# Tuning a nanobody against an eL8-family protein

The starting design is a nanobody (VHH) that sits against a mostly helical face of its target, a ribosomal protein eL8/eL30/eS12/Gadd45 domain-containing protein from Aminobacterium. All structures and binding effects here are computed, not measured, and may be mistaken.

Target sequence: MIEQELFSVLGLARRAGLLIIGVDEINKKLKKNKEGLLVLLASDASSSVKRSVTAKMAEGQSILINIPLTCGEVSRAIGTTSTQIVALSRRSGLGEKIQALLAEGGNMLE

Starting nanobody: EVQLVESGGGLVQPGRSLTLSCAASGSTFSNNMMGWYRQAPGKQRELVAAILSRITYYADSVKGRFTISRDNAKNSIYLQMNSLRPEDTALYYCARDDFSGEPDEYWGQGTQVTVSS

Computed backbone of the complex, before any changes:
């Protein structure tokens, strides 16, 4: 199932040091990242978190995808206690793999 | 309890190859991430390569030169290191990660790789 593979790949991305975790760090990086971020929002993340990053993303190459993992599942995958949103470079090898997995799962581009 | 034993390190000249091996005892590891980390003096430990189900990962510094593989029948993973460079000099660790936050239970003792003229 795509959920299980996504769970595992997020854990791998965390161990590889590729994840930007949390809305504050992501917003900071959105200003500076010319190649764009892949921003992954947990399925039950708060509306305020989504609005915060969306406002910053209109100025760049970053994309936002709602993923089929809850905040609890994302937190378990990356070894944190309360994470609603993560990001990584769109051009990283794992960033490209995550995009491919989500495309295979039929997720709609928004 | 899982025990991990690394082997295959040594002193080699630049451009040569080494194969590291990691033998695991205890439970099967096919459902967990297995990986090779390295730590050079004065640097942080970094993930060099990992294998997770059918997904492999390589750090940019080793992509194209290193290959991770797994033999579930032998409960082992391997790191084929080709075209070795002096900057690959480090203590290499095998690790199993079940994402529980207990990495010390799942680390080997390490095997030294030294690449020098």
């Amino acid at each position: 199932m795509i959920e299980q593979e996504l769970f595992s790949v997020l854990g791998l991305a965390r161990r590889a040091g590729l994840l930007i975790i949390g809305v504050d760090e992501i917003n900071k990086k959105l200003k500076k990242n010319k190649e764009g971020l892949l921003v992954l929002l947990a399925s039950d993340a708060s509306s305020s978190v989504k609005r915060s990053v969306t406002a910053k993303m209109a100025e760049g190459q970053s994309i936002l995808i709602n993923i089929p993992l809850t905040c609890g599942e994302v937190s378990r995958a990356i070894g944190t206690t309360s994470t609603q949103i993560v990001a990584l470079s769109r051009r990283s090898g794992l960033g490209e793999k995550i995009q491919a997995l989500l495309a295979e799962g039929g997720n709609m581009l928004e | 309890e899982v025990q991990l034993v690394e082997s295959g390190g040594g002193l080699v000249q630049p451009g040569r190859s080494l194969t590291l091996s990691c033998a695991a005892s205890g439970s099967t590891f096919s459902n967990n991430m297995m990986g090779w980390y390295r730590q050079a003096p004065g640097k942080q430990r970094e993930l060099v390569a990992a294998i997770l189900s059918r997904i492999t990962y390589y750090a940019d510094s080793v992509k194209g030169r290193f290959t991770i593989s797994r033999d579930n029948a032998k409960n082992s993973i391997y790191l084929q290191m080709n075209s070795l460079r002096p900057e690959d000099t480090a203590l290499y660790y095998c690790a199993r990660d079940d994402f529980s936050g207990e990495p010390d239970e799942y680390w080997g003792q390490g095997t030294q790789v030294t690449v020098s003229s």

Residues are numbered sequentially along each chain, not by an antibody scheme. On the binder, M33 in CDR1 rests on target L12 and R15, and framework L47 on target R15 and A16. CDR2 places L52 against target S8, I55 against K97, and Y57 against L12, A16 and L94, while its R54 forms a salt bridge with E5. In CDR3, D97 pairs with target R15 and F99 covers target G11.

Each step mutates the parent, meaning the best design so far, and is judged against it.

## 1. L52A and S100G

The first step changes L to A at position 52 in CDR2 and S to G at position 100 in CDR3. The leucine lies against target S8, while the serine has no steady partner.

The pair is predicted to improve binding, and this design becomes the parent. Binder A52 contacts target S8, V9 and L12, binder I55 gains target V9, and G100 grazes target R76. A smaller residue at 52 may let CDR2 settle closer to the helix, though neither mutation can be credited alone.

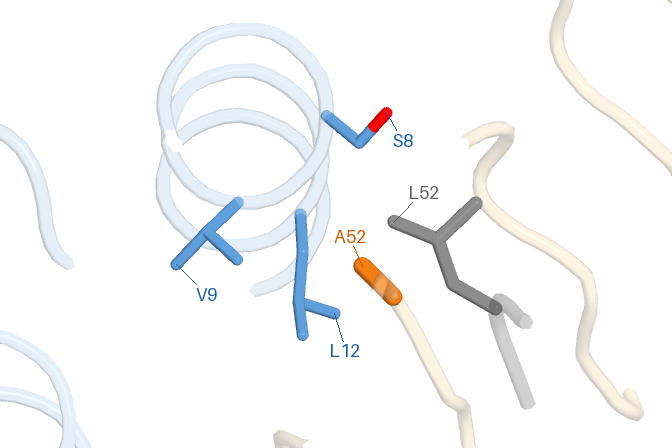
L52A beside target S8, V9 and L12, with the old side chain in gray, the new one in orange and target residues in blue. Throughout, dashed lines are the polar contacts of just the one model drawn; the description keeps to bonds found in a majority of the models.

## 2. F99I

In CDR3, F changes to I at position 99. In this parent, the ring leans on target F7.

Predicted affinity is lower, so the phenylalanine stays. Isoleucine only brushes target F7, suggesting that a shorter, branched side chain cannot replace the broad face of a ring.

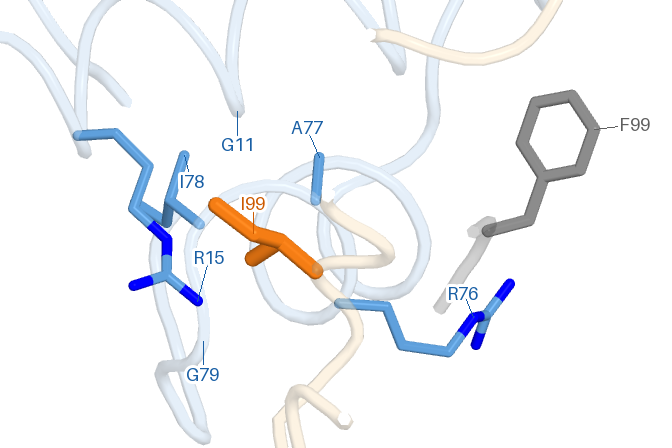
F99I, with the old binder laid onto the new pose, near target G11, R15, R76 and A77.

## 3. R54V

This mutation is R to V at position 54, where the arginine forms salt bridges with target E5 and E104.

The variant ranks worse and is dropped. Valine finds no lasting contact with the target, probably because it has neither the reach nor the positive charge to engage the glutamates.

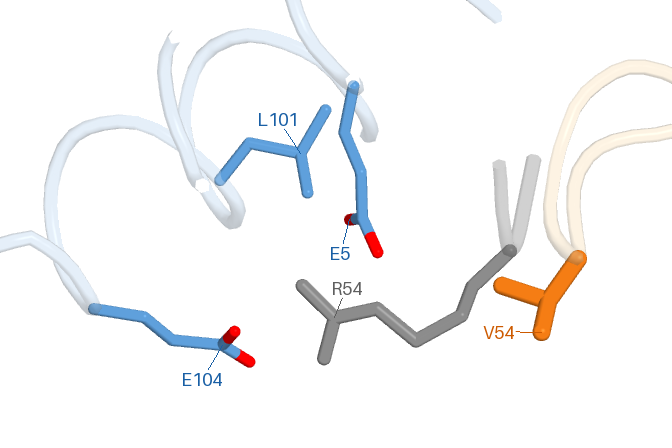
R54V with target E5, L101 and E104.

## 4. F99V and G100V

Two neighbors change together, F to V at position 99 and G to V at position 100. The phenylalanine contacts target F7, and the glycine lightly touches target R76.

The combination is predicted to impair binding severely and is discarded. The nanobody cannot be placed reliably, so there are no new contacts to read. Losing the ring, restricting a flexible backbone, or both could be responsible.

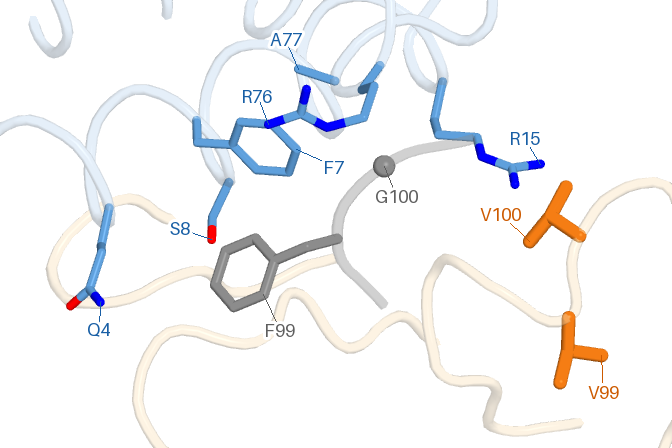
F99V and G100V, with the variant laid onto the parent's pose, near target F7, S8, R15 and R76.

## 5. D97T

Next comes D to T at position 97 in CDR3. The aspartate makes a salt bridge with target R15.

The variant is predicted to bind more tightly and becomes the parent. Threonine gives up the salt bridge and only skims R15, so the contacts do not explain the gain. One possibility is that a neutral polar group costs less to shield from water than a charged one.

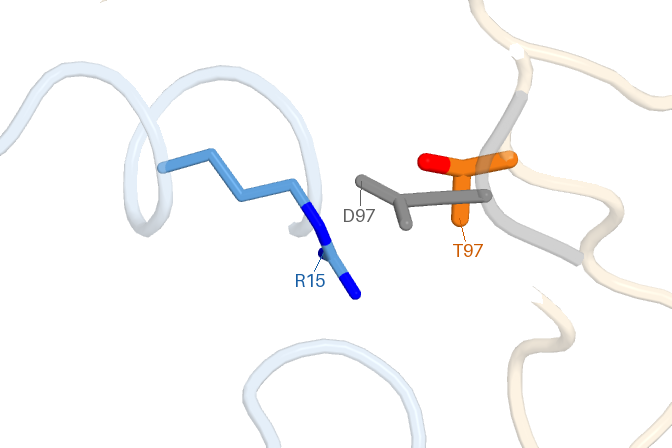
D97T next to target R15.

## 6. I55T

In CDR2, I changes to T at position 55. The isoleucine nestles against target V9 and K97.

This is predicted to destabilize the complex greatly, and the parent stands. No dependable binding pose emerges. Threonine is also branched, but smaller and polar, which probably suits it poorly to a valine and the hydrocarbon stem of a lysine.

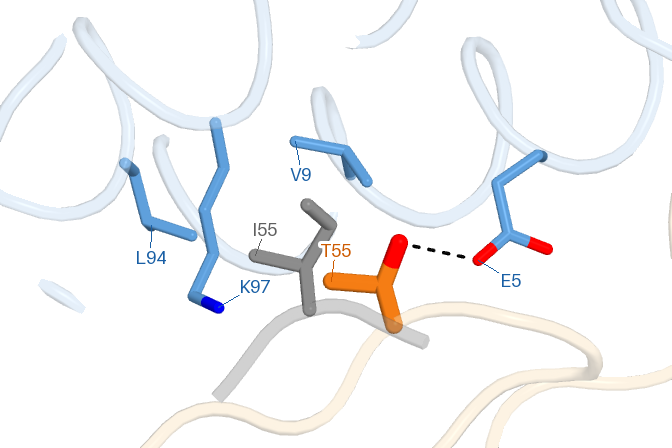
I55T among target E5, V9, L94 and K97.

## 7. I55L and T97S

This step combines I to L at position 55 with T to S at position 97. The isoleucine contacts target V9 and K97, while the threonine just reaches target R15.

The variant ranks far worse, and neither mutation is kept. Its placement on the target is uncertain. Both swaps look conservative, but each removes a branch next to the backbone, so shape may matter at either site.

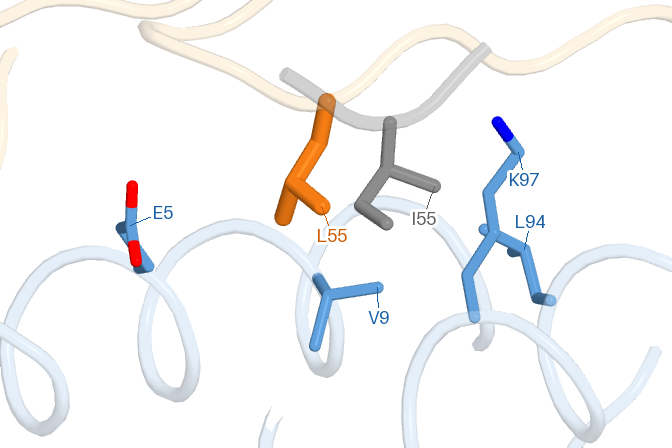
I55L among target E5, V9, L94 and K97.

## 8. A50M

Here A changes to M at position 50 in CDR2, where the alanine's methyl group meets target L12.

Predicted affinity is much lower, so alanine remains. Methionine touches target L12 and R15, and binder M33 gains target G11. However, binder N31 loses its packing against target Q4, and binder F99 loses the contact it has with target R15 in this parent. The added bulk probably shifts the surrounding interface.

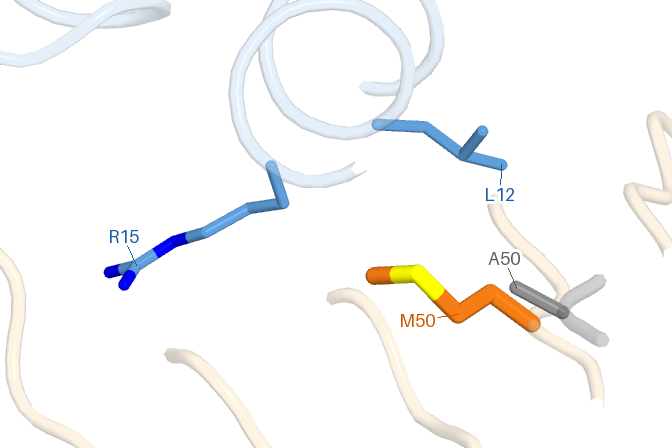
A50M with target L12 and R15.

## 9. P103V

In CDR3, P changes to V at position 103. The proline makes only glancing contact with target R15 and R76.

The mutation is predicted to stabilize the complex and is carried forward. Valine sits against target R76, and binder N31 gains a hydrogen bond to the backbone of target Q4. Releasing proline's backbone constraint may let the loop, and with it the nanobody, seat more snugly.

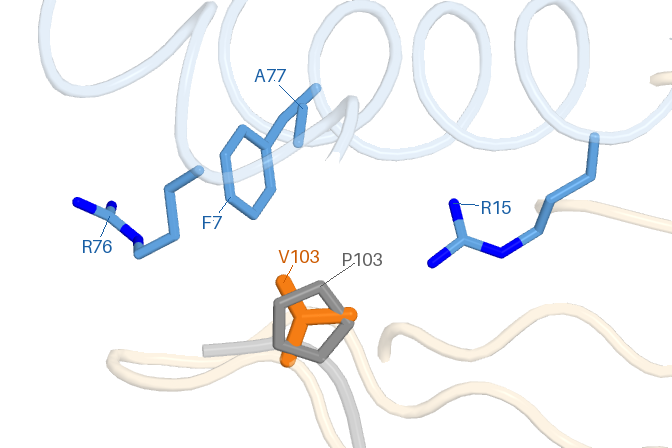
P103V near target F7, R15, R76 and A77.

## 10. F99W

This step changes F to W at position 99. The phenylalanine now spans target F7, S8, G11 and R15.

The variant is predicted to bind more weakly and is set aside. Tryptophan keeps those contacts and adds a hydrogen bond to target S8, but binder N31 loses its bond to the target Q4 backbone. The larger ring may fit only at the expense of CDR1.

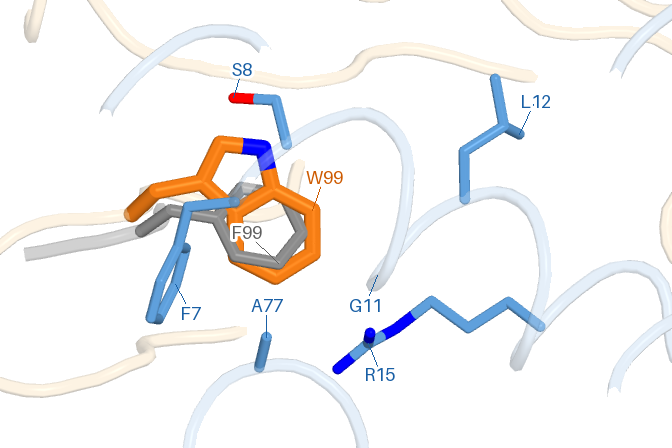
F99W with target F7, S8, G11, L12, R15 and A77.

## 11. R54K and V103P

The mutations are R to K at position 54 and V to P at position 103. The arginine bridges target E5 and E104, and the valine rests on target R76.

Together they rank far worse, leaving the parent in place. Lysine only grazes target E5, proline scarcely meets target R76, and binder N31 loses its bond to the target Q4 backbone. Reversing step 9 probably explains part of the drop. Lysine, though positive, may also lack the reach to join both glutamates.

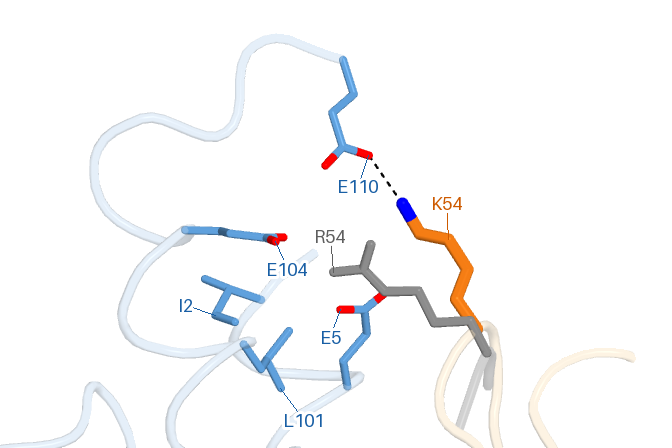
R54K near target E5, L101 and E104.

## 12. R54K and F99G

Now R to K at position 54 comes with F to G at position 99. The arginine pairs with target E5 and E104, and the ring covers target F7, S8, G11 and R15.

Predicted affinity is far lower, and both mutations are dropped. Lysine holds no steady contact, and glycine only brushes target F7. The backbone of binder G101 gains a hydrogen bond to target R15, but binder V103 leaves target R76 and binder N31 loses its bond to the target Q4 backbone. Weakening two anchors at once is the likely cause, with their shares unknown.

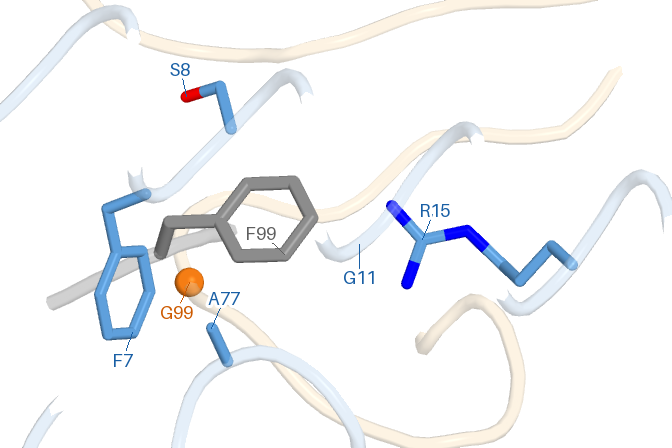
F99G with target F7, S8, G11, R15 and A77.

## 13. T97V

Here T changes to V at position 97, where the threonine lightly touches target R15.

The swap is predicted to impair binding greatly, so threonine stays. No trustworthy pose is found. Valine has nearly the same shape, with a methyl in place of the hydroxyl, which suggests that the hydroxyl matters, perhaps by supporting the conformation of CDR3.

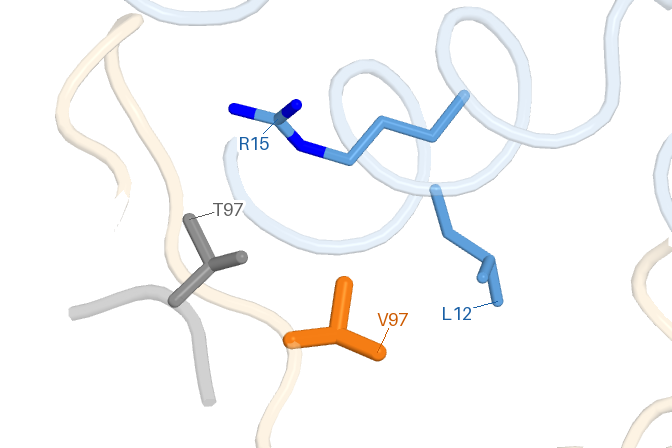
T97V beside target L12 and R15.

## 14. N31D and E105I

This step pairs N to D at position 31 in CDR1 with E to I at position 105 in CDR3. The asparagine hydrogen-bonds to the backbone and side chain of target Q4, and the glutamate forms a salt bridge with target R15.

The variant is predicted to bind much more weakly and is discarded. Its binding arrangement is unresolved. Aspartate lacks asparagine's hydrogen-bond donor and isoleucine has no charge, so either change could contribute.

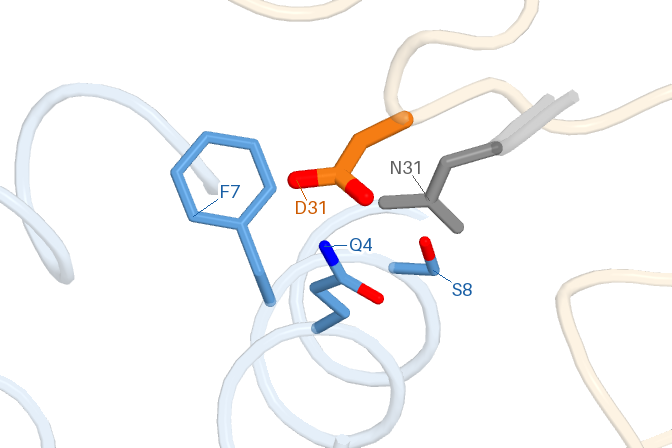
N31D near target Q4, F7 and S8.

## 15. F99L

The mutation is F to L at position 99, whose ring lies across target F7, S8, G11 and R15.

It ranks far worse, and phenylalanine is retained. Leucine keeps target F7 and S8 but misses G11 and R15. Binder N31 also loses its bond to the target Q4 backbone, and binder V103 its packing against target R76. Hydrophobicity alone seems insufficient, perhaps because a flat ring best fills the space above the target's glycine.

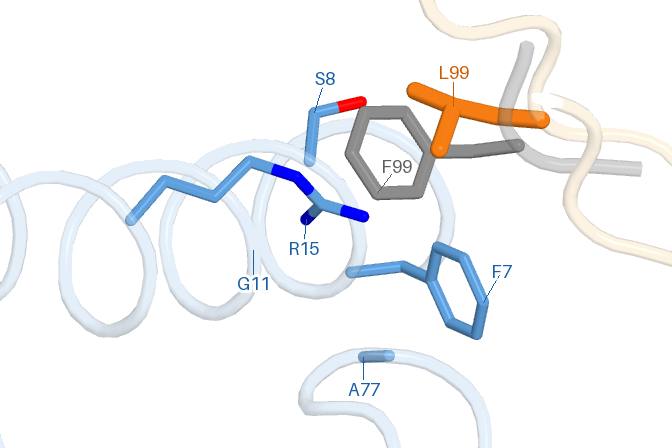
F99L with target F7, S8, G11, R15 and A77.

## 16. E102R

In CDR3, E changes to R at position 102. The glutamate has no consistent partner on the target.

Predicted affinity is essentially unchanged, and the parent is kept. The new arginine only skims target R76. This position probably faces mostly solvent, where even a charge reversal matters little.

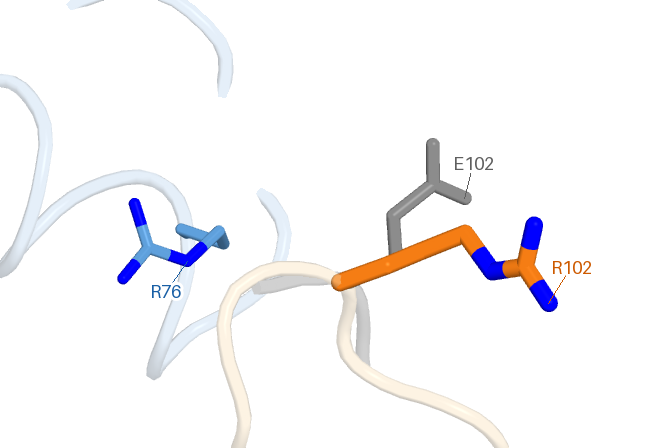
E102R next to target R76.

## 17. Y57L and E105W

This step changes Y to L at position 57 in CDR2 and E to W at position 105. The tyrosine covers target L12, A16 and L18, and the glutamate pairs with target R15.

The pair is predicted to destabilize the complex strongly and is not kept. No pose is reliable enough to interpret. Lost aromatic packing, a lost salt bridge and tryptophan's bulk are all plausible causes.

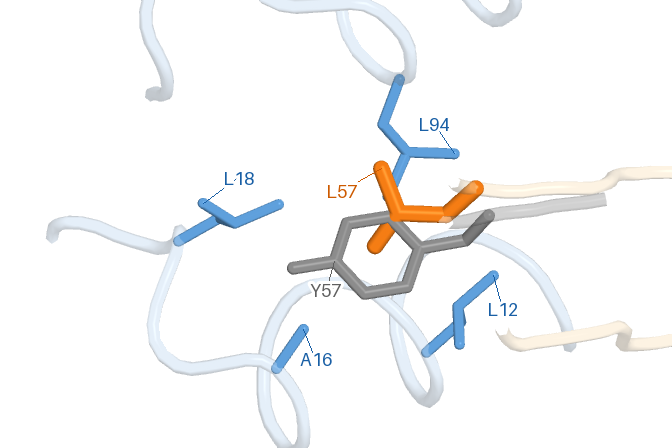
Y57L among target L12, A16, L18 and L94.

## The resulting design and what the target favors

The best design is the one from step 9, carrying L52A, D97T, S100G and P103V. It ranks far better than the start, and its interface is predicted with confidence.

Final nanobody: EVQLVESGGGLVQPGRSLTLSCAASGSTFSNNMMGWYRQAPGKQRELVAAIASRITYYADSVKGRFTISRDNAKNSIYLQMNSLRPEDTALYYCARTDFGGEVDEYWGQGTQVTVSS

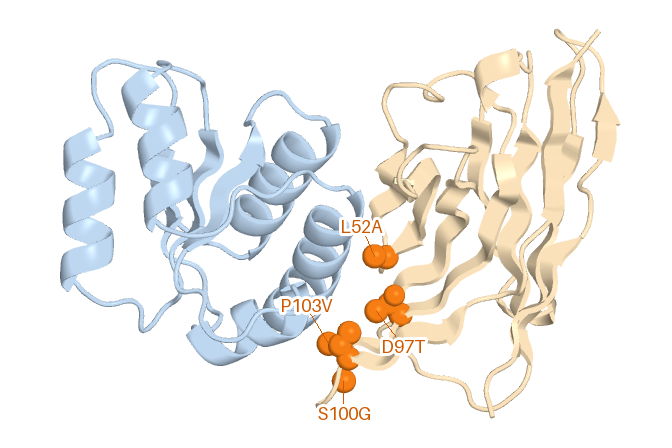
The final complex, with the target in pale blue, the binder in pale orange and side chains that differ from the start as orange spheres.

The predictions favor a close fit along the target helix from Q4 to A16. At binder position 99 they prefer phenylalanine over isoleucine, leucine or tryptophan. They favor arginine at 54 for target E5 and E104, and hydrophobic isoleucine at 55 for target V9 and K97. Next to target L12, small is preferred: alanine at binder position 50, and perhaps at 52, which is tested only alongside glycine at 100. CDR3 does best with neutral, polar threonine at 97 and with valine at 103 against target R76, while 102 accepts either charge.

Binder N31, Y57 and E105 supply hydrogen bonds, aromatic packing and a salt bridge, respectively. They look worth keeping, although each is changed only in a pair. The predictions argue against bulk at 50, polarity at 55, losing the hydroxyl at 97, and any new contact that comes at the cost of the surrounding fit.